# Side-chain substitutions in a minibinder against an actinomycete serine hydrolase

The target was a serine hydrolase from Actinomycetes, possibly a single domain of the full protein.

Target sequence: MTWSVLVVDAGTDEVLAAETPDAVLRTASVAKVLLLSALAEALEAGTVTASEVLDRSVTPRVADSGLWHRLDVAALPVGDVATLVGTVSDNWATNVLVERLGLGVVQAVGPREGLGATQLWDVVRDDRGPADPPTLSTGTASEWVSVLTRLHRGTWVSPAVSARVLGWLAGGADHSMVAGALGLDPLVVPDGPVRVVSKTGTDDGVRCDVGLVTGPGRTVAYAVLANDGDVTATLARMRGLGDRVRAWVS

Starting minibinder, 69 residues: KKLRKVEDFDFSSEEDLEEFAREYSEAFSKKNPSLGELFRESYESRGDFDRRKMIEKFFAPIAEREFNR

A model of the two together, with the target as the first chain:
Amino acid sequence: MTWSVLVVDAGTDEVLAAETPDAVLRTASVAKVLLLSALAEALEAGTVTASEVLDRSVTPRVADSGLWHRLDVAALPVGDVATLVGTVSDNWATNVLVERLGLGVVQAVGPREGLGATQLWDVVRDDRGPADPPTLSTGTASEWVSVLTRLHRGTWVSPAVSARVLGWLAGGADHSMVAGALGLDPLVVPDGPVRVVSKTGTDDGVRCDVGLVTGPGRTVAYAVLANDGDVTATLARMRGLGDRVRAWVS
Amino acid sequence: KKLRKVEDFDFSSEEDLEEFAREYSEAFSKKNPSLGELFRESYESRGDFDRRKMIEKFFAPIAEREFNR
Repeated sequence: MTWSVLVVDAGTDEVLAAETPDAVLRTASVAKVLLLSALAEALEAGTVTASEVLDRSVTPRVADSGLWHRLDVAALPVGDVATLVGTVSDNWATNVLVERLGLGVVQAVGPREGLGATQLWDVVRDDRGPADPPTLSTGTASEWVSVLTRLHRGTWVSPAVSARVLGWLAGGADHSMVAGALGLDPLVVPDGPVRVVSKTGTDDGVRCDVGLVTGPGRTVAYAVLANDGDVTATLARMRGLGDRVRAWVS
Repeated sequence: KKLRKVEDFDFSSEEDLEEFAREYSEAFSKKNPSLGELFRESYESRGDFDRRKMIEKFFAPIAEREFNR
């Protein structure tokens, strides 16, 4: 059981909670934020357009998580493919975007922006063999909070990239962890004083939630990463941290 | 204990791969038991070519950031 936790005021960098924030953990789908960053950069540069149509058959079928493997439509515009990644962590959409951009292009974002161990190491695979990287992604709470505060400030890669990535994460449907304490319905447009953008990561032995919560008082950036714990106890603690975040933004 | 810097390893050398694994397996385990276990399991389950790729593409970048700054 290992945790990496950091919660800060996104405007001031005041530390509100911390536990081993530099510990490197497996983070599963959290690093799809780096894929979305690379896509947003390509869109800004004009090397990809949002209306460009991508056929999912360019990569092998992968199921869970996501929806595209259940849909009848074989091809979608880039903007819709990105929406699938941001909202439901769609695995087939992830791999199609990596194929379109190149894994090396995606992997260049983090190091260029100052990240070390926080990285998307591979495409999503049903099974990892001896020639594959041992896990999809790694990260630290300190590095994810840095990404989130820079997204909030418009300094992650560029103002345009920051705005696009925030837009995709705002649609995130998985409020099962830290965000669950906020009591929001991710399927509707929020009409109250609290907003969240977030990305979760779930795998065997992995529960991670990173995001920004904005309320009447301030915006809080959080990264809560856990490996190899009892799932029920892990989620209970994540919800407890979410209660604290809700109070801090009030 | 003093760690040899990641930049000083020649990962095309089998001796350097083995030395990296000895030194950094312990370092990873002390800093993060989960990452140390991942390193050890990944290294032991692979042949020499796959070990080089795993180290070059995955563990060496992490080690440089975590221990050589």

The site on the target consisted mainly of loops, spanning D22 to R26, G114 to A117, W121 and the proline-rich stretch from G129 to T135, together with nearby residues such as P111 and T138. All structures and effects on binding described here were computed rather than measured, and may be mistaken. Each candidate was compared with the parent sequence, meaning the best design up to that point.

## 1. S29E

The substitution S29E, in helix 1 of the binder, was predicted to strengthen binding. The starting design could not be placed reliably on the target, and E29 made no consistent contact with it, so the contacts did not explain the gain. This candidate became the parent sequence.

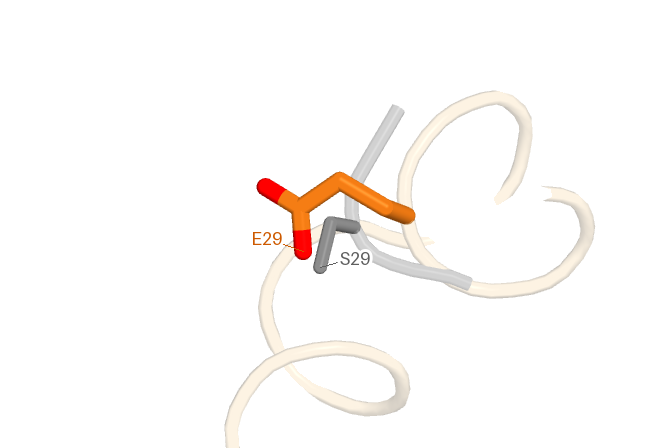
S29E, with the old side chain in gray and the new in orange; target residues, otherwise blue, are too distant to be drawn. Throughout, dashed lines are the polar contacts of just the one model drawn; the discussion ignores those that don't recur across predictions.

## 2. D50R

With D50R in helix 3, predicted affinity fell sharply. D50 had rested against target P130, whereas the arginine variant had no dependable binding position. A long, positive side chain may have been hard to accommodate where a short acidic one met the loop, and D50 was retained.

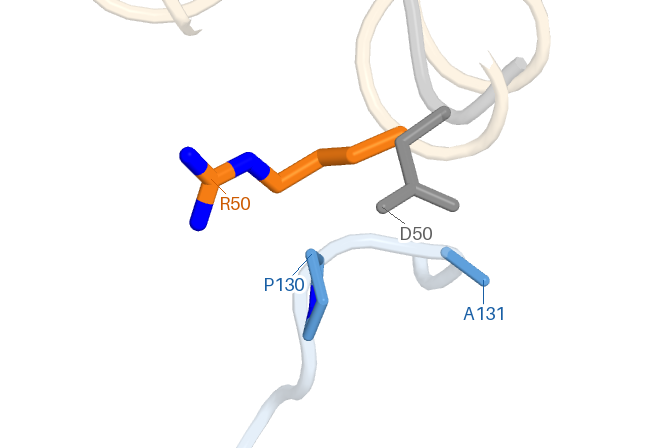
D50R, superimposed on the parent's pose, with target P130 and A131.

## 3. R46I and E66W

The candidate combining R46I, in a loop, with E66W, in helix 3, ranked far worse and was discarded. R46 had lain against target P130 and hydrogen-bonded to its backbone, and E66 had done the same at target A117. Isoleucine has no side-chain hydrogen-bond donor, and tryptophan adds considerable bulk. Either could explain why the complex was no longer modelled with confidence.

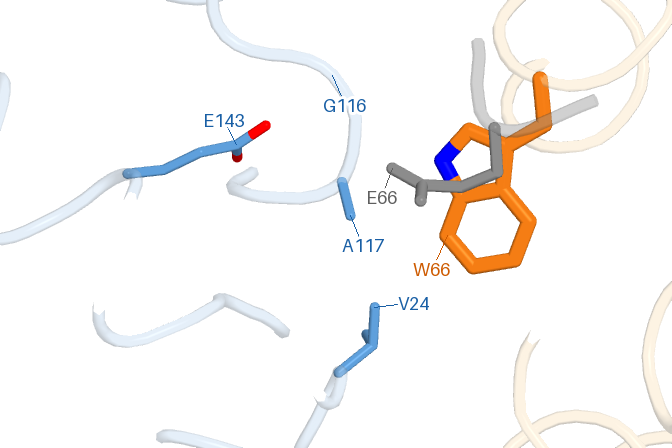
E66W with target V24, G116, A117 and E143.

## 4. G36A and K57S

Together, G36A in helix 2 and K57S in helix 3 gave a better predicted binder, and both were carried forward. Neither residue at position 36 engaged the target steadily. K57 had grazed target W121 and A131, while S57 grazed W121 and P133. Alanine may have stabilized its helix, or serine may have eased the approach to the target, but the two effects were not separated.

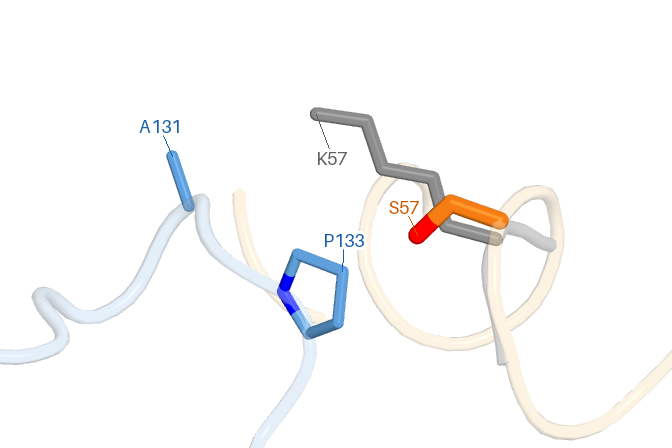
K57S with target A131 and P133.

## 5. L38T

L38T, in helix 2, was predicted to weaken binding. The leucine had packed against target P134, and with threonine the binder's placement became uncertain. Threonine is shorter, more polar and less favorable in helices, so it probably offered a poorer surface to the proline ring. The parent sequence kept L38.

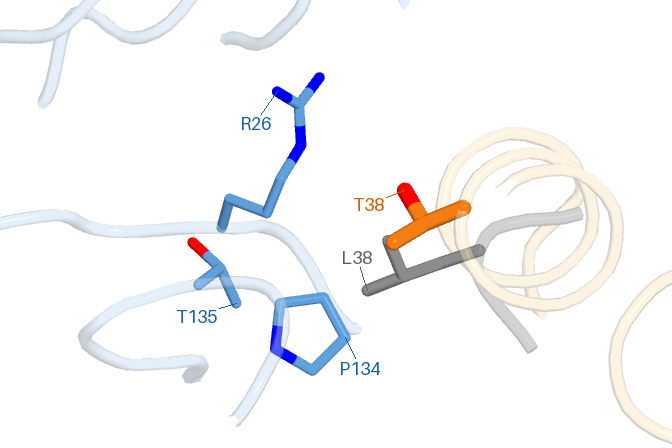
L38T with target R26, P134 and T135.

## 6. I62W

Introducing I62W into helix 3 produced a much poorer predicted binder, which was set aside. I62 had sat against target W121, but no reliable complex emerged with tryptophan in its place. Since both side chains are hydrophobic, excess size or unsuitable shape was the likelier difficulty.

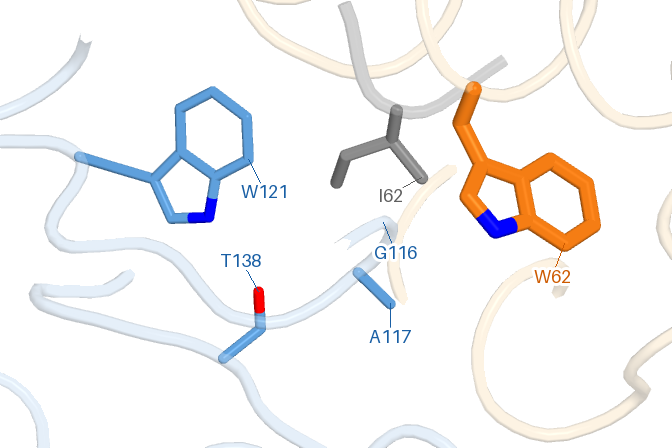
I62W with target G116, A117, W121 and T138.

## 7. L38E

L38E, in helix 2, ranked far worse than the parent sequence and was not adopted. The contact between leucine and target P134 gave way to an ill-defined complex. Taken with L38T, this suggested that the position favored a nonpolar side chain, and that even the nearby positive charge of target R26 did not compensate for a carboxylate there.

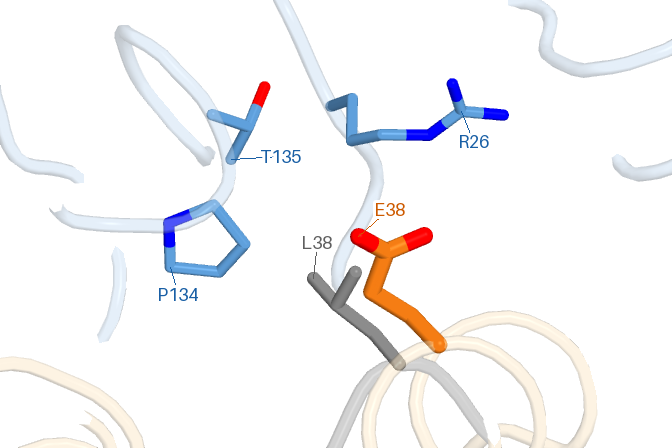
L38E with target R26, P134 and T135.

## 8. L35K and E66R

When L35K in helix 2 was paired with E66R in helix 3, predicted affinity fell steeply. L35 had covered target V24, while E66 had bonded to the backbone of target A117, close to the like charge of target E143. Arginine might have relieved that repulsion, yet the candidate found no convincing position. Placing lysine against a valine was a plausible cost, although it was not tested alone. Neither substitution was kept.

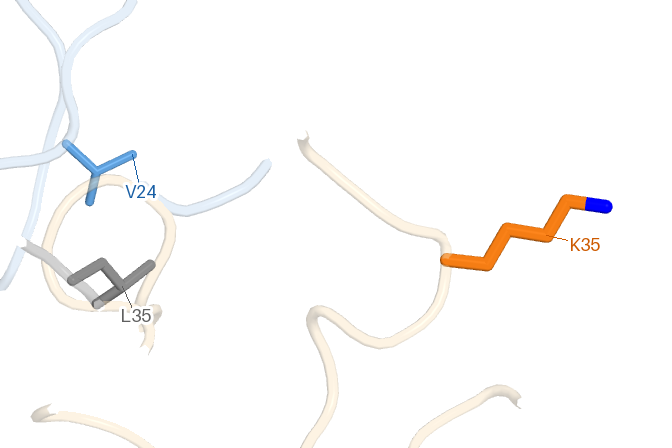
L35K, overlaid on the parent's pose, with target V24.

## 9. P61D

The helix 3 variant P61D was predicted to bind far worse. P61 had lain against target W121, and the aspartate variant could not be positioned with confidence. Although proline often disturbs helices, its ring pairs well with aromatic side chains, an interaction that aspartate probably could not replace. P61 stayed.

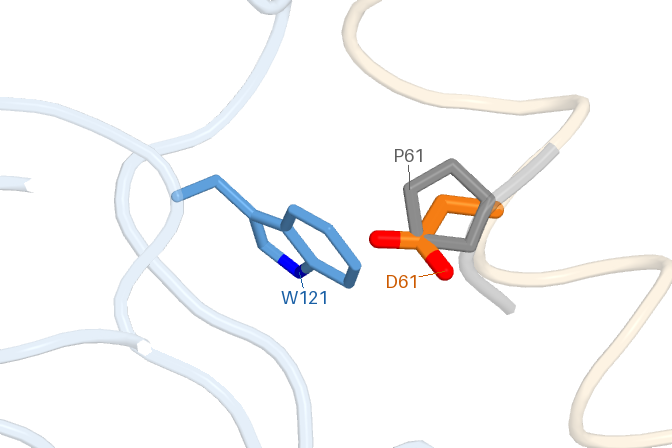
P61D with target W121.

## 10. E66L

E66L, near the end of helix 3, ranked better and entered the parent sequence. Leucine only brushed target V24 and A117, giving up the glutamate's hydrogen bond to the A117 backbone, and binder L38 also lost its packing against target P134. However, the negative charge beside target E143 was gone. Removing that repulsion while keeping a side chain of similar size may have outweighed the losses.

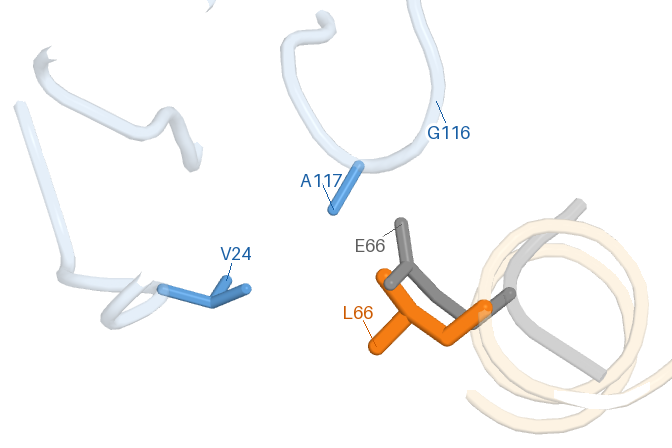
E66L with target V24, G116 and A117.

## 11. I62V and L66E

I62V and the reversion L66E, both in helix 3, were together predicted to weaken binding greatly, leaving the parent sequence unchanged. V62 still met target W121, and E66 now lay against target V24. Binder L38 and F59 gained contact with target P134, while binder N32 lost its packing against target A23. These contacts did not readily explain so large a decline, which could have come from the smaller residue at 62, the restored charge at 66, or both.

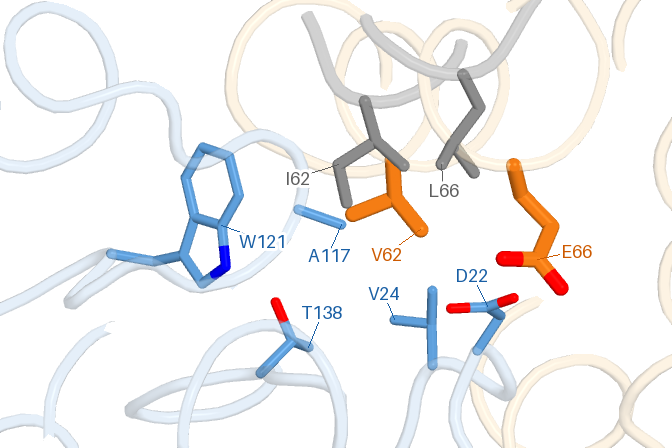
I62V and L66E with target D22, V24, A117, W121 and T138.

## 12. F58V

With F58V in helix 3, predicted affinity rose sharply, and the substitution was carried forward. Phenylalanine had contacted target W121, P134, T135 and T138, whereas valine kept only W121. The aromatic ring may have crowded this region, with the smaller side chain letting neighboring residues settle more favorably. Touching more of the target was evidently no guarantee of a better prediction.

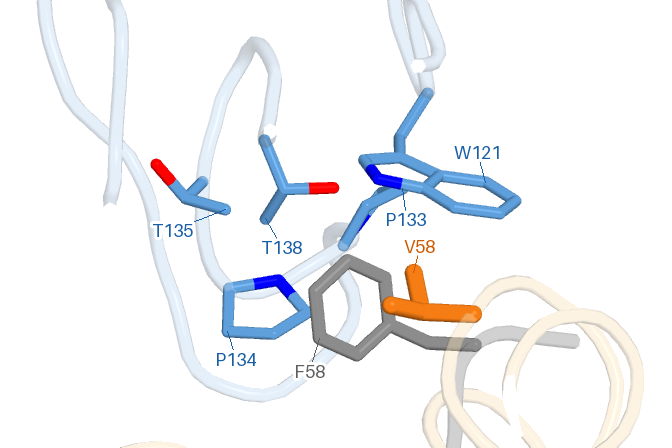
F58V with target W121, P133, P134, T135 and T138.

## 13. N32T

N32T, in the loop before helix 2, made a far poorer predicted binder. Asparagine had hydrogen-bonded to the backbone of target D22 and V24 and nestled against A23 and V24. Threonine preserved only the packing with V24, and a new contact between binder V58 and target P133 did not make up the difference. The amide of N32, which was retained, probably had a reach and geometry that a hydroxyl could not reproduce.

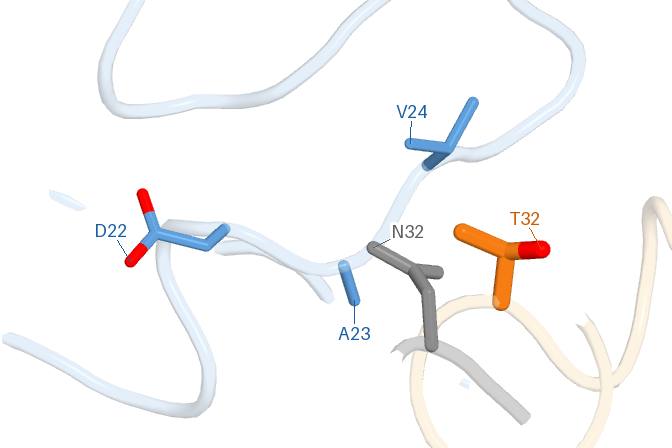
N32T with target D22, A23 and V24.

## 14. L35R and L66F

The candidate carrying L35R in helix 2 and L66F in helix 3 was predicted to bind much worse and was dropped. L35 had packed against target V24, and L66 had lightly touched target G116 and A117; afterwards, no trustworthy arrangement remained. As with L35K, a positive charge beside V24 was a reasonable suspect, but a simultaneous change at position 66 again prevented attribution.

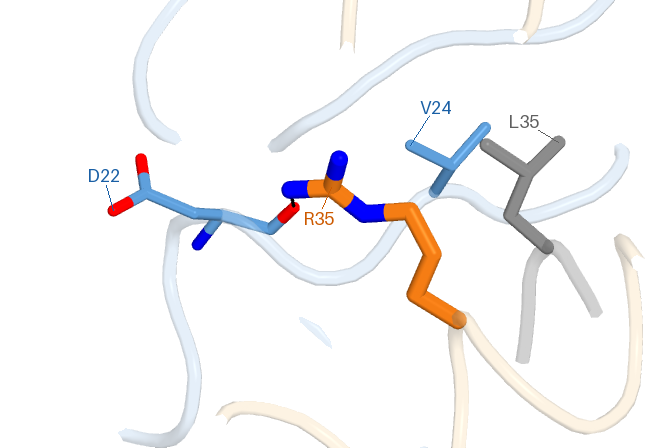
L35R with target D22 and V24.

## 15. L66A

L66A, in helix 3, ranked far worse, so leucine was kept. Although L66 had only skimmed target G116 and A117, shortening it left the binding mode unresolved. Alanine also avoids repulsion from target E143, so neutrality alone appeared insufficient. Leucine's larger nonpolar surface may have mattered in a way its slight contacts did not reveal.

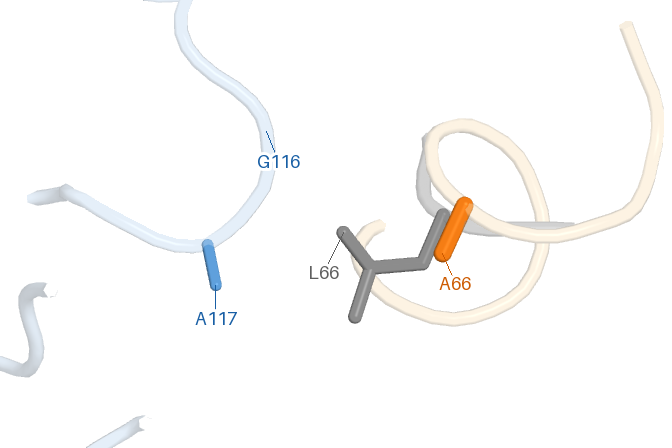
L66A, superimposed on the parent's pose, with target G116 and A117.

## The resulting design and the preferences of the site

The best design was candidate 12, which carried S29E, G36A, K57S, F58V and E66L. It ranked far better than the starting design, and its interface was predicted with confidence.

Final sequence: KKLRKVEDFDFSSEEDLEEFAREYSEAFEKKNPSLAELFRESYESRGDFDRRKMIESVFAPIAERLFNR

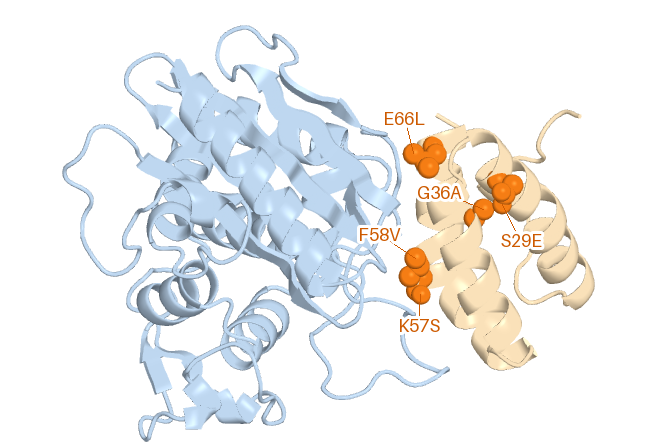
The final complex, with the target in pale blue, the binder in pale orange and side chains that differ from the start as orange spheres.

The predictions favored nonpolar side chains of modest size around target W121, supplied by binder V58, P61 and I62. Elsewhere, binder L35 covered target V24, binder S42 and F59 met target P134, and binder R65 lay against target P111 and G116. Leucine was preferred at position 38, where it finally rested against target R26, and aspartate outranked arginine at position 50, beside target P130.

Polar binder residues engaged the backbone of the target's loops: N32 bonded to D22 and V24, S34 to V24, R46 to P130 and D132, and K53 to A131. Of these, only N32 was varied alone, and its amide was strongly favored over threonine. At binder position 66, leucine ranked above both glutamate and alanine, suggesting a preference for an uncharged side chain of medium size.

The predictions argued against aromatic bulk at binder positions 58 and 62, polar or acidic replacements at 38 and 61, and shortening the side chains at 32 and 66. Positive charge at 35 and loss of the arginine at 46 also appeared unfavorable, although that evidence came only from paired substitutions.